# Reshaping a nanobody against a bacterial SCP2 domain-containing protein

The target, a bacterial SCP2 domain-containing protein: MIADIFASLDQHFQPQALQKPQSYYFSIDDQKKTVLLSPEGCRVEEGKTLENADCVCKTSAEFFLKVWNDCYQPSLSDFLTGRIKSNNPDMLKLFLRAFSK

The starting nanobody, numbered sequentially rather than by an antibody scheme: QVQLVESGGGLVQVGGSLRLSCVVSGSISSRSFLGWYRQAPGKRREMVADIIGETGPFYAGSVKGRFTISRDNAKKTSYLQMNNVKPEDTGVYYCRLTGSGDYWGQGTQVTVSS

Structure prediction before any mutation:
Amino acid sequence: MIADIFASLDQHFQPQALQKPQSYYFSIDDQKKTVLLSPEGCRVEEGKTLENADCVCKTSAEFFLKVWNDCYQPSLSDFLTGRIKSNNPDMLKLFLRAFSK
Amino acid sequence: QVQLVESGGGLVQVGGSLRLSCVVSGSISSRSFLGWYRQAPGKRREMVADIIGETGPFYAGSVKGRFTISRDNAKKTSYLQMNNVKPEDTGVYYCRLTGSGDYWGQGTQVTVSS
């Protein structure tokens, strides 16, 4: 489920949402993904392949799927209670917009 | 058939500079990532720098400000300029091309001596 979403990201990528290259690291339960987004393309890698990604996101598979499949927008409460953690919530919003979420 | 050949590795003193080159044989597109990875003994292979198109590169935090990646599409060549090198930069450096396929070079050794 999580693996399938990330394996197909480049098929749903909307590069017009970006103005510059941005790097992401996702830790979703046992799934670790590095994502490079650029106005010119998208690449997903297994694990943490890039030190100090611009945006780091940690959450559960259940919460990620709620956001991705059910159009749920993470709230301030979700961040405060730790259901989702990120050093840059605004970049996480941009990630979701780049995939029409 | 795509092949990648790295060159420019060798011994370099701490604080010194070294320039790596990667020549691609075969077709490449502007939508391909052409980047550099490294592997130190006993460690995982990690991304050092990567570039797609002209909108600016990605860098690992440990090399940002010291290394510069560039790409010459006419020569089908990627360059990694390594400045102010540190002992932790020691390892085998691999060129990687991803797009319609996933290709790796043979690697070139960089050894930083104190």

All structures and outcomes here were predicted by computation, and none was measured in the lab.

Round 1. With Thr55Arg in the binder's CDR2, predicted affinity fell sharply. Thr55 had rested against the target's Pro21, Pro39 and Glu40 and hydrogen-bonded to Ser38 and Glu40, whereas the arginine variant had no reliable bound position. Although its charge complemented Glu40, arginine was probably too long to reproduce those close contacts.

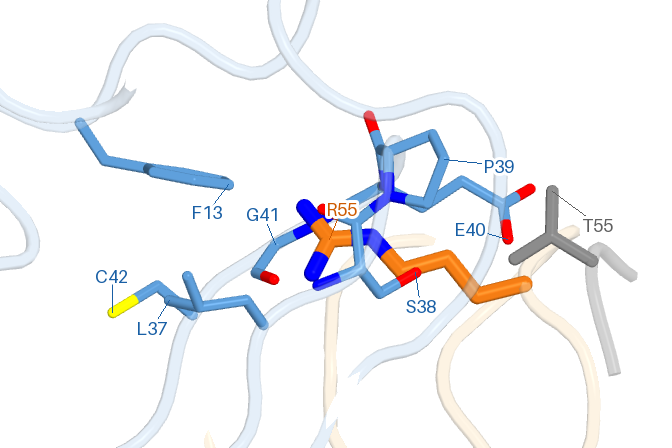
Thr55Arg laid onto the earlier pose, with the old side chain in gray, the new one in orange and target residues, including Ser38, Pro39 and Glu40, in blue. Dashes in these pictures mark polar contacts in a single prediction; the text counts only contacts that most of the models share.

Round 2. Gly56Ser, next along CDR2, made predicted binding stronger. Glycine had only grazed the target's Pro21, while serine settled against it and hydrogen-bonded to Glu40. Elsewhere, the binder's Phe58 reached target Leu37 and its Lys64 formed a salt bridge with target Asp54, although some contacts with target Glu40 and Gly41 disappeared. The new hydroxyl plausibly helped anchor the loop, and this variant became the running best.

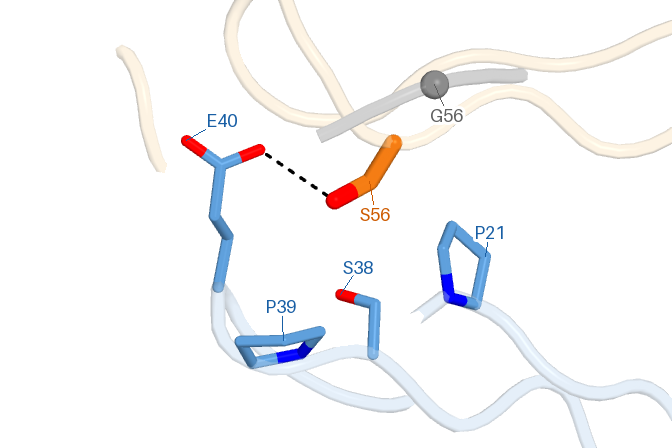
Gly56Ser beside the target's Pro21, Ser38, Pro39 and Glu40.

Round 3. Carrying Ile52Ser in CDR2, the binder was predicted to bind far worse than the running best. Isoleucine had covered the target's Glu40 and Gly41, and with serine no convincing complex emerged. Glycine leaves its backbone open to close packing, which serine was probably too small and polar to supply.

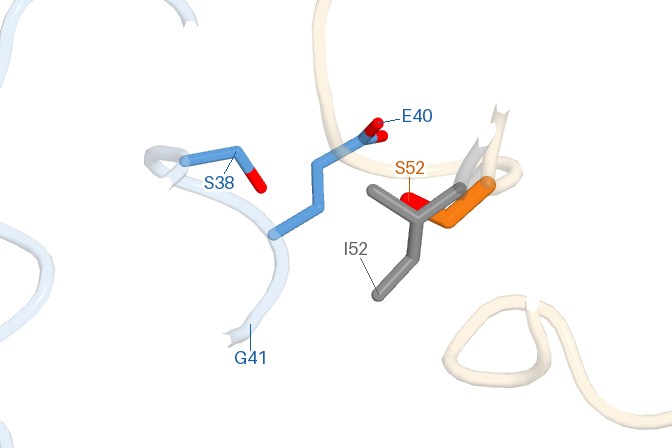
Ile52Ser laid onto the earlier pose, near target Ser38, Glu40 and Gly41.

Round 4. Asp50Trp, when placed in CDR2 of the running best, shifted modelled binding steeply downward. Asp50 had formed a salt bridge with the target's Arg43, while the tryptophan variant could not be placed with certainty. Losing the charge pair, adding a bulky ring, or both could have been responsible.

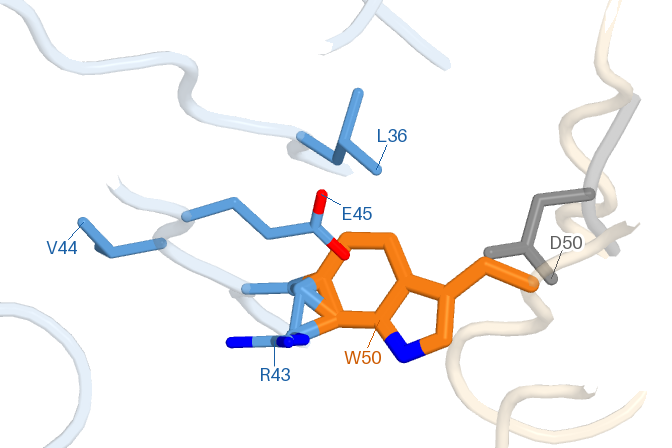
Asp50Trp with the target's Leu36, Arg43 and Glu45.

Round 5. Ser56Arg yielded a binder expected to grip the target far less firmly than the running best. Serine's contacts with target Pro21 and Glu40 gave way to an uncertain pose. As at position 55, a nearby glutamate was apparently not enough to make a long, positive side chain fit.

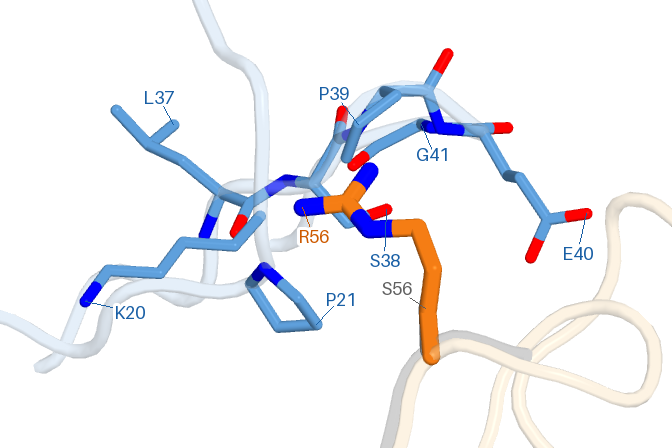
Ser56Arg laid onto the earlier pose, near target Lys20, Pro21 and Glu40.

Round 6. With Ser56Ala at the same site, computed affinity dropped a long way. Alanine still lay against the target's Pro21 but could not hydrogen-bond to Glu40. Since the two side chains differ only by a hydroxyl, this suggested that serine's value lay mainly in its polar contact.

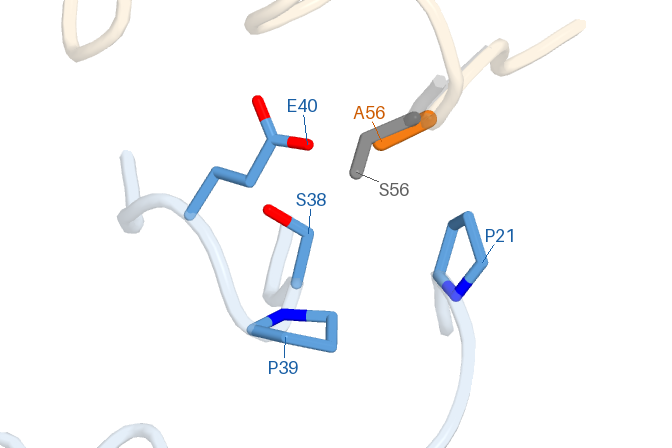
Ser56Ala with the target's Pro21, Ser38 and Glu40.

Round 7. Pro57Thr in CDR2 made predicted binding much stronger. Both residues merely brushed the target's Pro21, so their own contacts did not explain the gain. Elsewhere, binder Ser62 gained a backbone hydrogen bond to target Glu51, and binder Thr98 came to rest on target Arg43. The binder also lost Met47's packing against target Thr49 and Thr55's hydrogen bond to target Glu40. Removing proline's rigid ring may have let the loop settle more comfortably. Thr57 joined Ser56 in the running best.

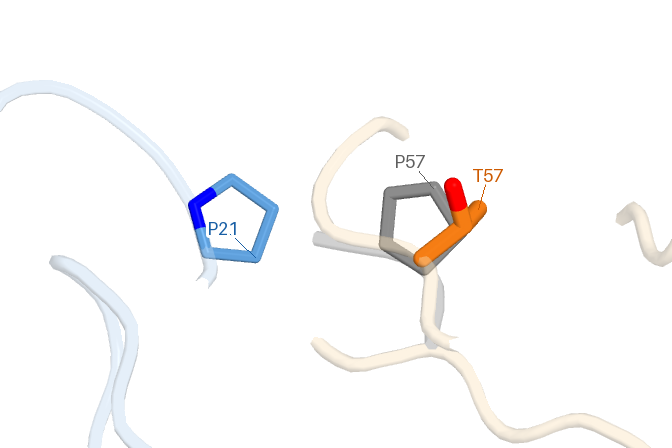
Pro57Thr next to the target's Pro21.

Round 8. Carrying Ile52Tyr, the binder was expected to bind much worse than the running best. Unlike isoleucine, which had lain across target Glu40 and Gly41, tyrosine found no lasting partner. The binder moved, and its Ser56 lost the hydrogen bond to target Glu40. Together with the serine result, this pointed to a site suited to a medium-sized, nonpolar side chain.

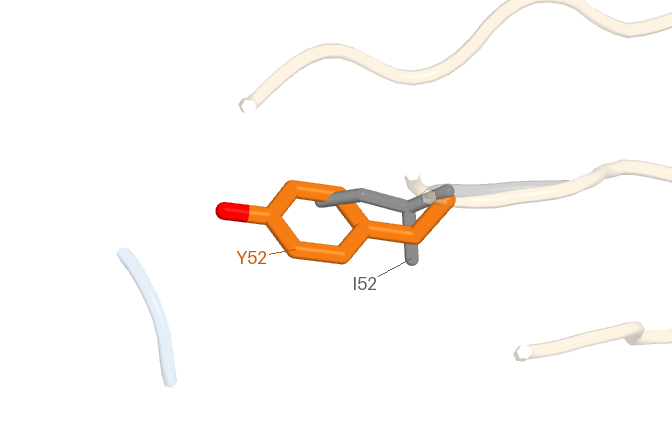
Ile52Tyr with the old binder laid onto the new pose and no target residue within drawing range.

Round 9. Phe58Leu, introduced into CDR2 of the running best, shifted predicted binding very unfavorably. The ring had spanned the target's Pro21, Gln22 and Leu36, and leucine left the complex poorly defined. Both side chains are hydrophobic, so phenylalanine's broad, flat shape was probably what mattered.

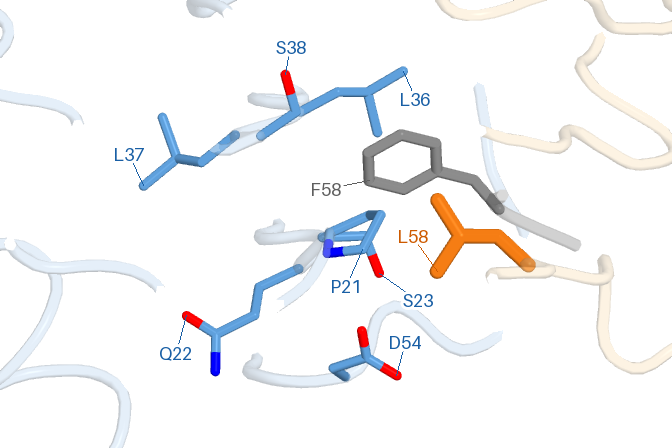
Phe58Leu among target residues including Pro21, Gln22 and Leu36.

Round 10. Thr98Glu in CDR3 yielded a binder with a far looser predicted grip than the running best. Threonine had both leaned on and hydrogen-bonded to the target's Arg43. Glutamate could in principle have formed a salt bridge there, yet no dependable pose appeared, perhaps because it was too long for the space.

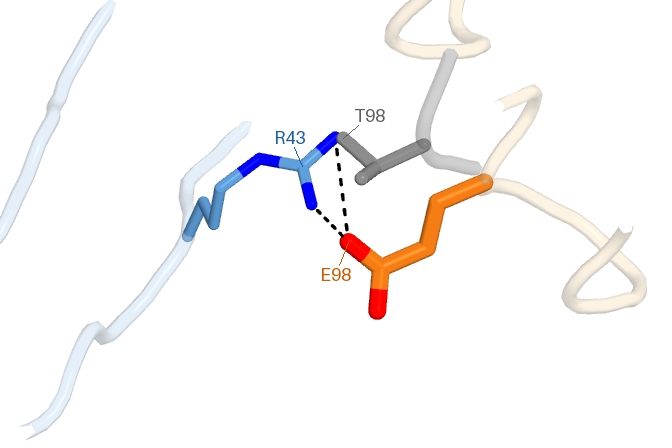
Thr98Glu beside the target's Arg43.

Round 11. With Phe33Tyr in CDR1, expected affinity decreased greatly. Phe33 had nestled against the target's Leu36, Cys42 and Arg43, whereas the tyrosine variant had no clear seat on the target. The added hydroxyl may have lacked either room or a hydrogen-bonding partner.

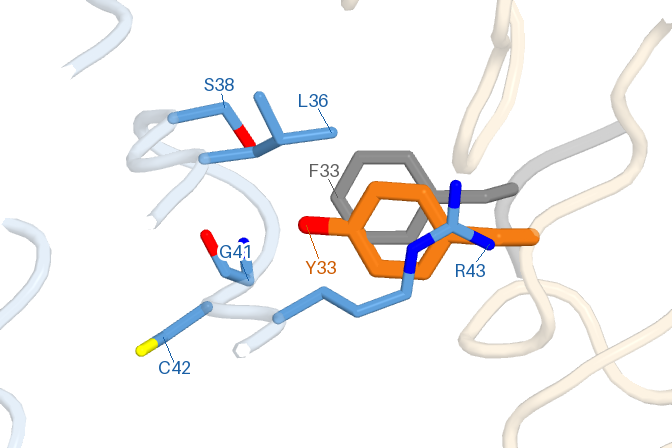
Phe33Tyr with the target's Leu36, Cys42 and Arg43.

Round 12. Ser56Asp made little difference to modelled binding. Aspartate kept the contact with target Pro21, packed against Ser38 and hydrogen-bonded to it instead of Glu40. Those new contacts may have offset the cost of placing a negative charge near Glu40. The running best kept serine.

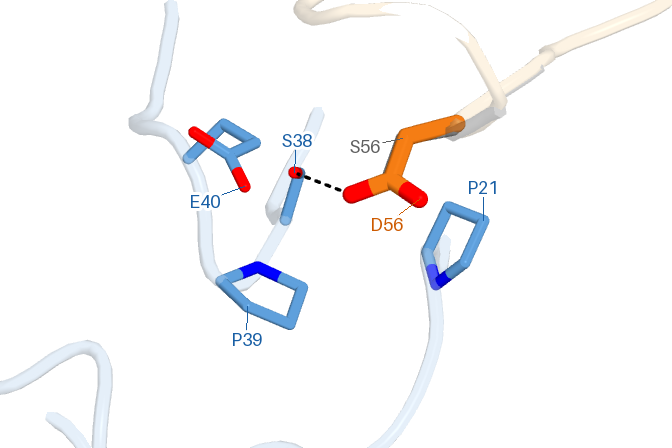
Ser56Asp near the target's Pro21, Ser38 and Glu40.

Round 13. Carrying Thr98Val, the binder was predicted to bind about as well as the running best. Valine still pressed against target Arg43, without the hydrogen bond. Meanwhile, binder Glu46 approached the like-charged target Glu51, and binder Ile52 lost touch with target Gly41. Valine closely matches threonine's outline, so shape seemed to count for more than the hydroxyl here. Threonine was retained.

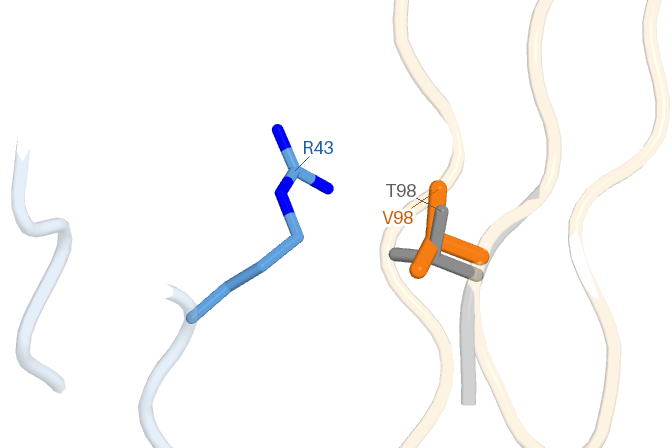
Thr98Val beside the target's Arg43.

Round 14. Phe33Leu, when placed in the running best, pushed computed binding far lower. The ring's contacts with target Leu36, Cys42 and Arg43 gave way to no trustworthy arrangement. The smaller, branched leucine probably could not cover the same surface.

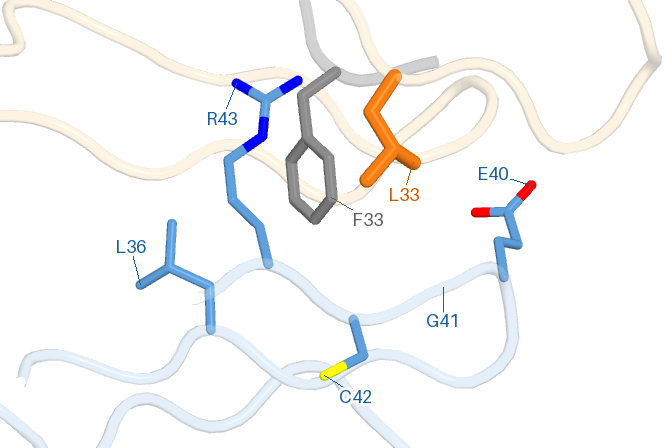
Phe33Leu with the target's Leu36, Gly41, Cys42 and Arg43.

Round 15. Phe33Asp yielded a binder predicted to hold the target much less firmly than the running best. Its bound position was unresolved, despite the positive target Arg43 that the ring had touched. A short, charged group was likely a poor match for the target's nonpolar Leu36 and Cys42.

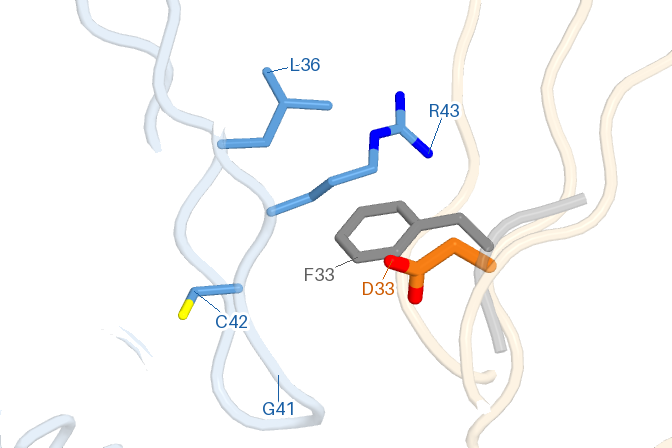
Phe33Asp laid onto the earlier pose, near target Leu36, Cys42 and Arg43.

Round 16. With Arg96Glu in CDR3, predicted affinity declined steeply. Arg96 had formed a salt bridge with target Glu45 while sitting near the like-charged Arg43, and the glutamate variant gave no credible complex. Reversing the charge probably turned attraction to Glu45 into repulsion, outweighing any relief near Arg43.

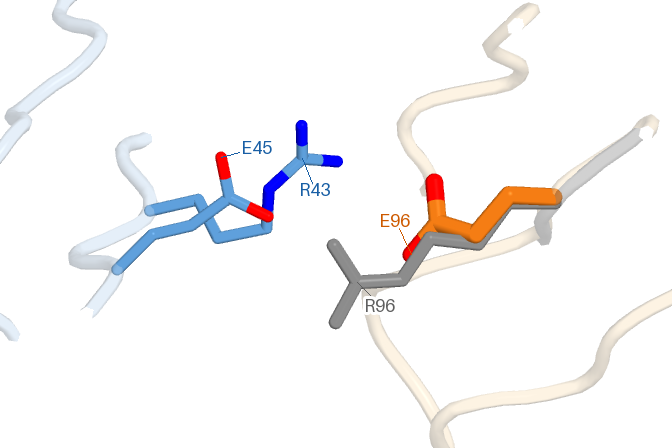
Arg96Glu laid onto the earlier pose, with target Arg43 and Glu45.

The best design overall carried Gly56Ser and Pro57Thr and was predicted to bind far better than the starting nanobody: QVQLVESGGGLVQVGGSLRLSCVVSGSISSRSFLGWYRQAPGKRREMVADIIGETSTFYAGSVKGRFTISRDNAKKTSYLQMNNVKPEDTGVYYCRLTGSGDYWGQGTQVTVSS

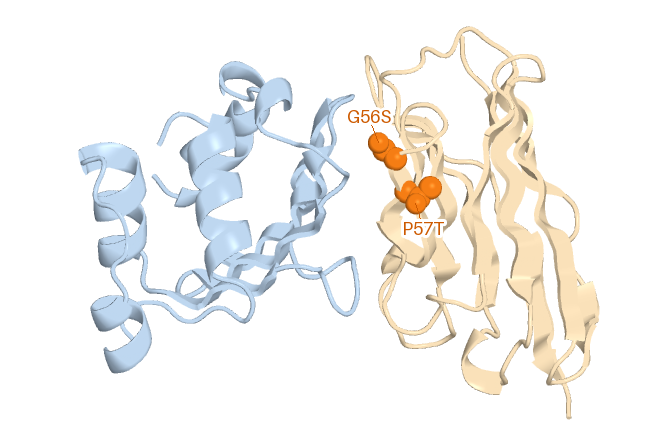
The final complex, with the target in pale blue, the binder in pale orange and the side chains from Gly56Ser and Pro57Thr as orange spheres.

Against this target, the predictions favored closely fitted nonpolar side chains: binder Phe33 and Phe58 sharing the target's Leu36, and binder Ile52 over its Glu40 and Gly41. They also favored two charge pairs, binder Asp50 with target Arg43 and binder Arg96 with target Glu45. The binder's framework added contacts that were never varied: Tyr37 met target Arg43 and Glu45, Met47 met target Leu36, Thr49 and Leu50, and Gly61 and Ser62 met target Glu51.

Around these anchors, the predictions preferred a short hydrogen-bonding side chain at binder position 56 (serine or aspartate), threonine over proline at 57, and a compact, branched residue at 98 (threonine or valine). They disfavored arginine at 55 or 56, alanine at 56, glutamate at 98, the loss of either salt bridge, and every tested replacement of the three nonpolar anchors. An opposite charge nearby on the target was never enough to justify displacing a side chain that already fitted.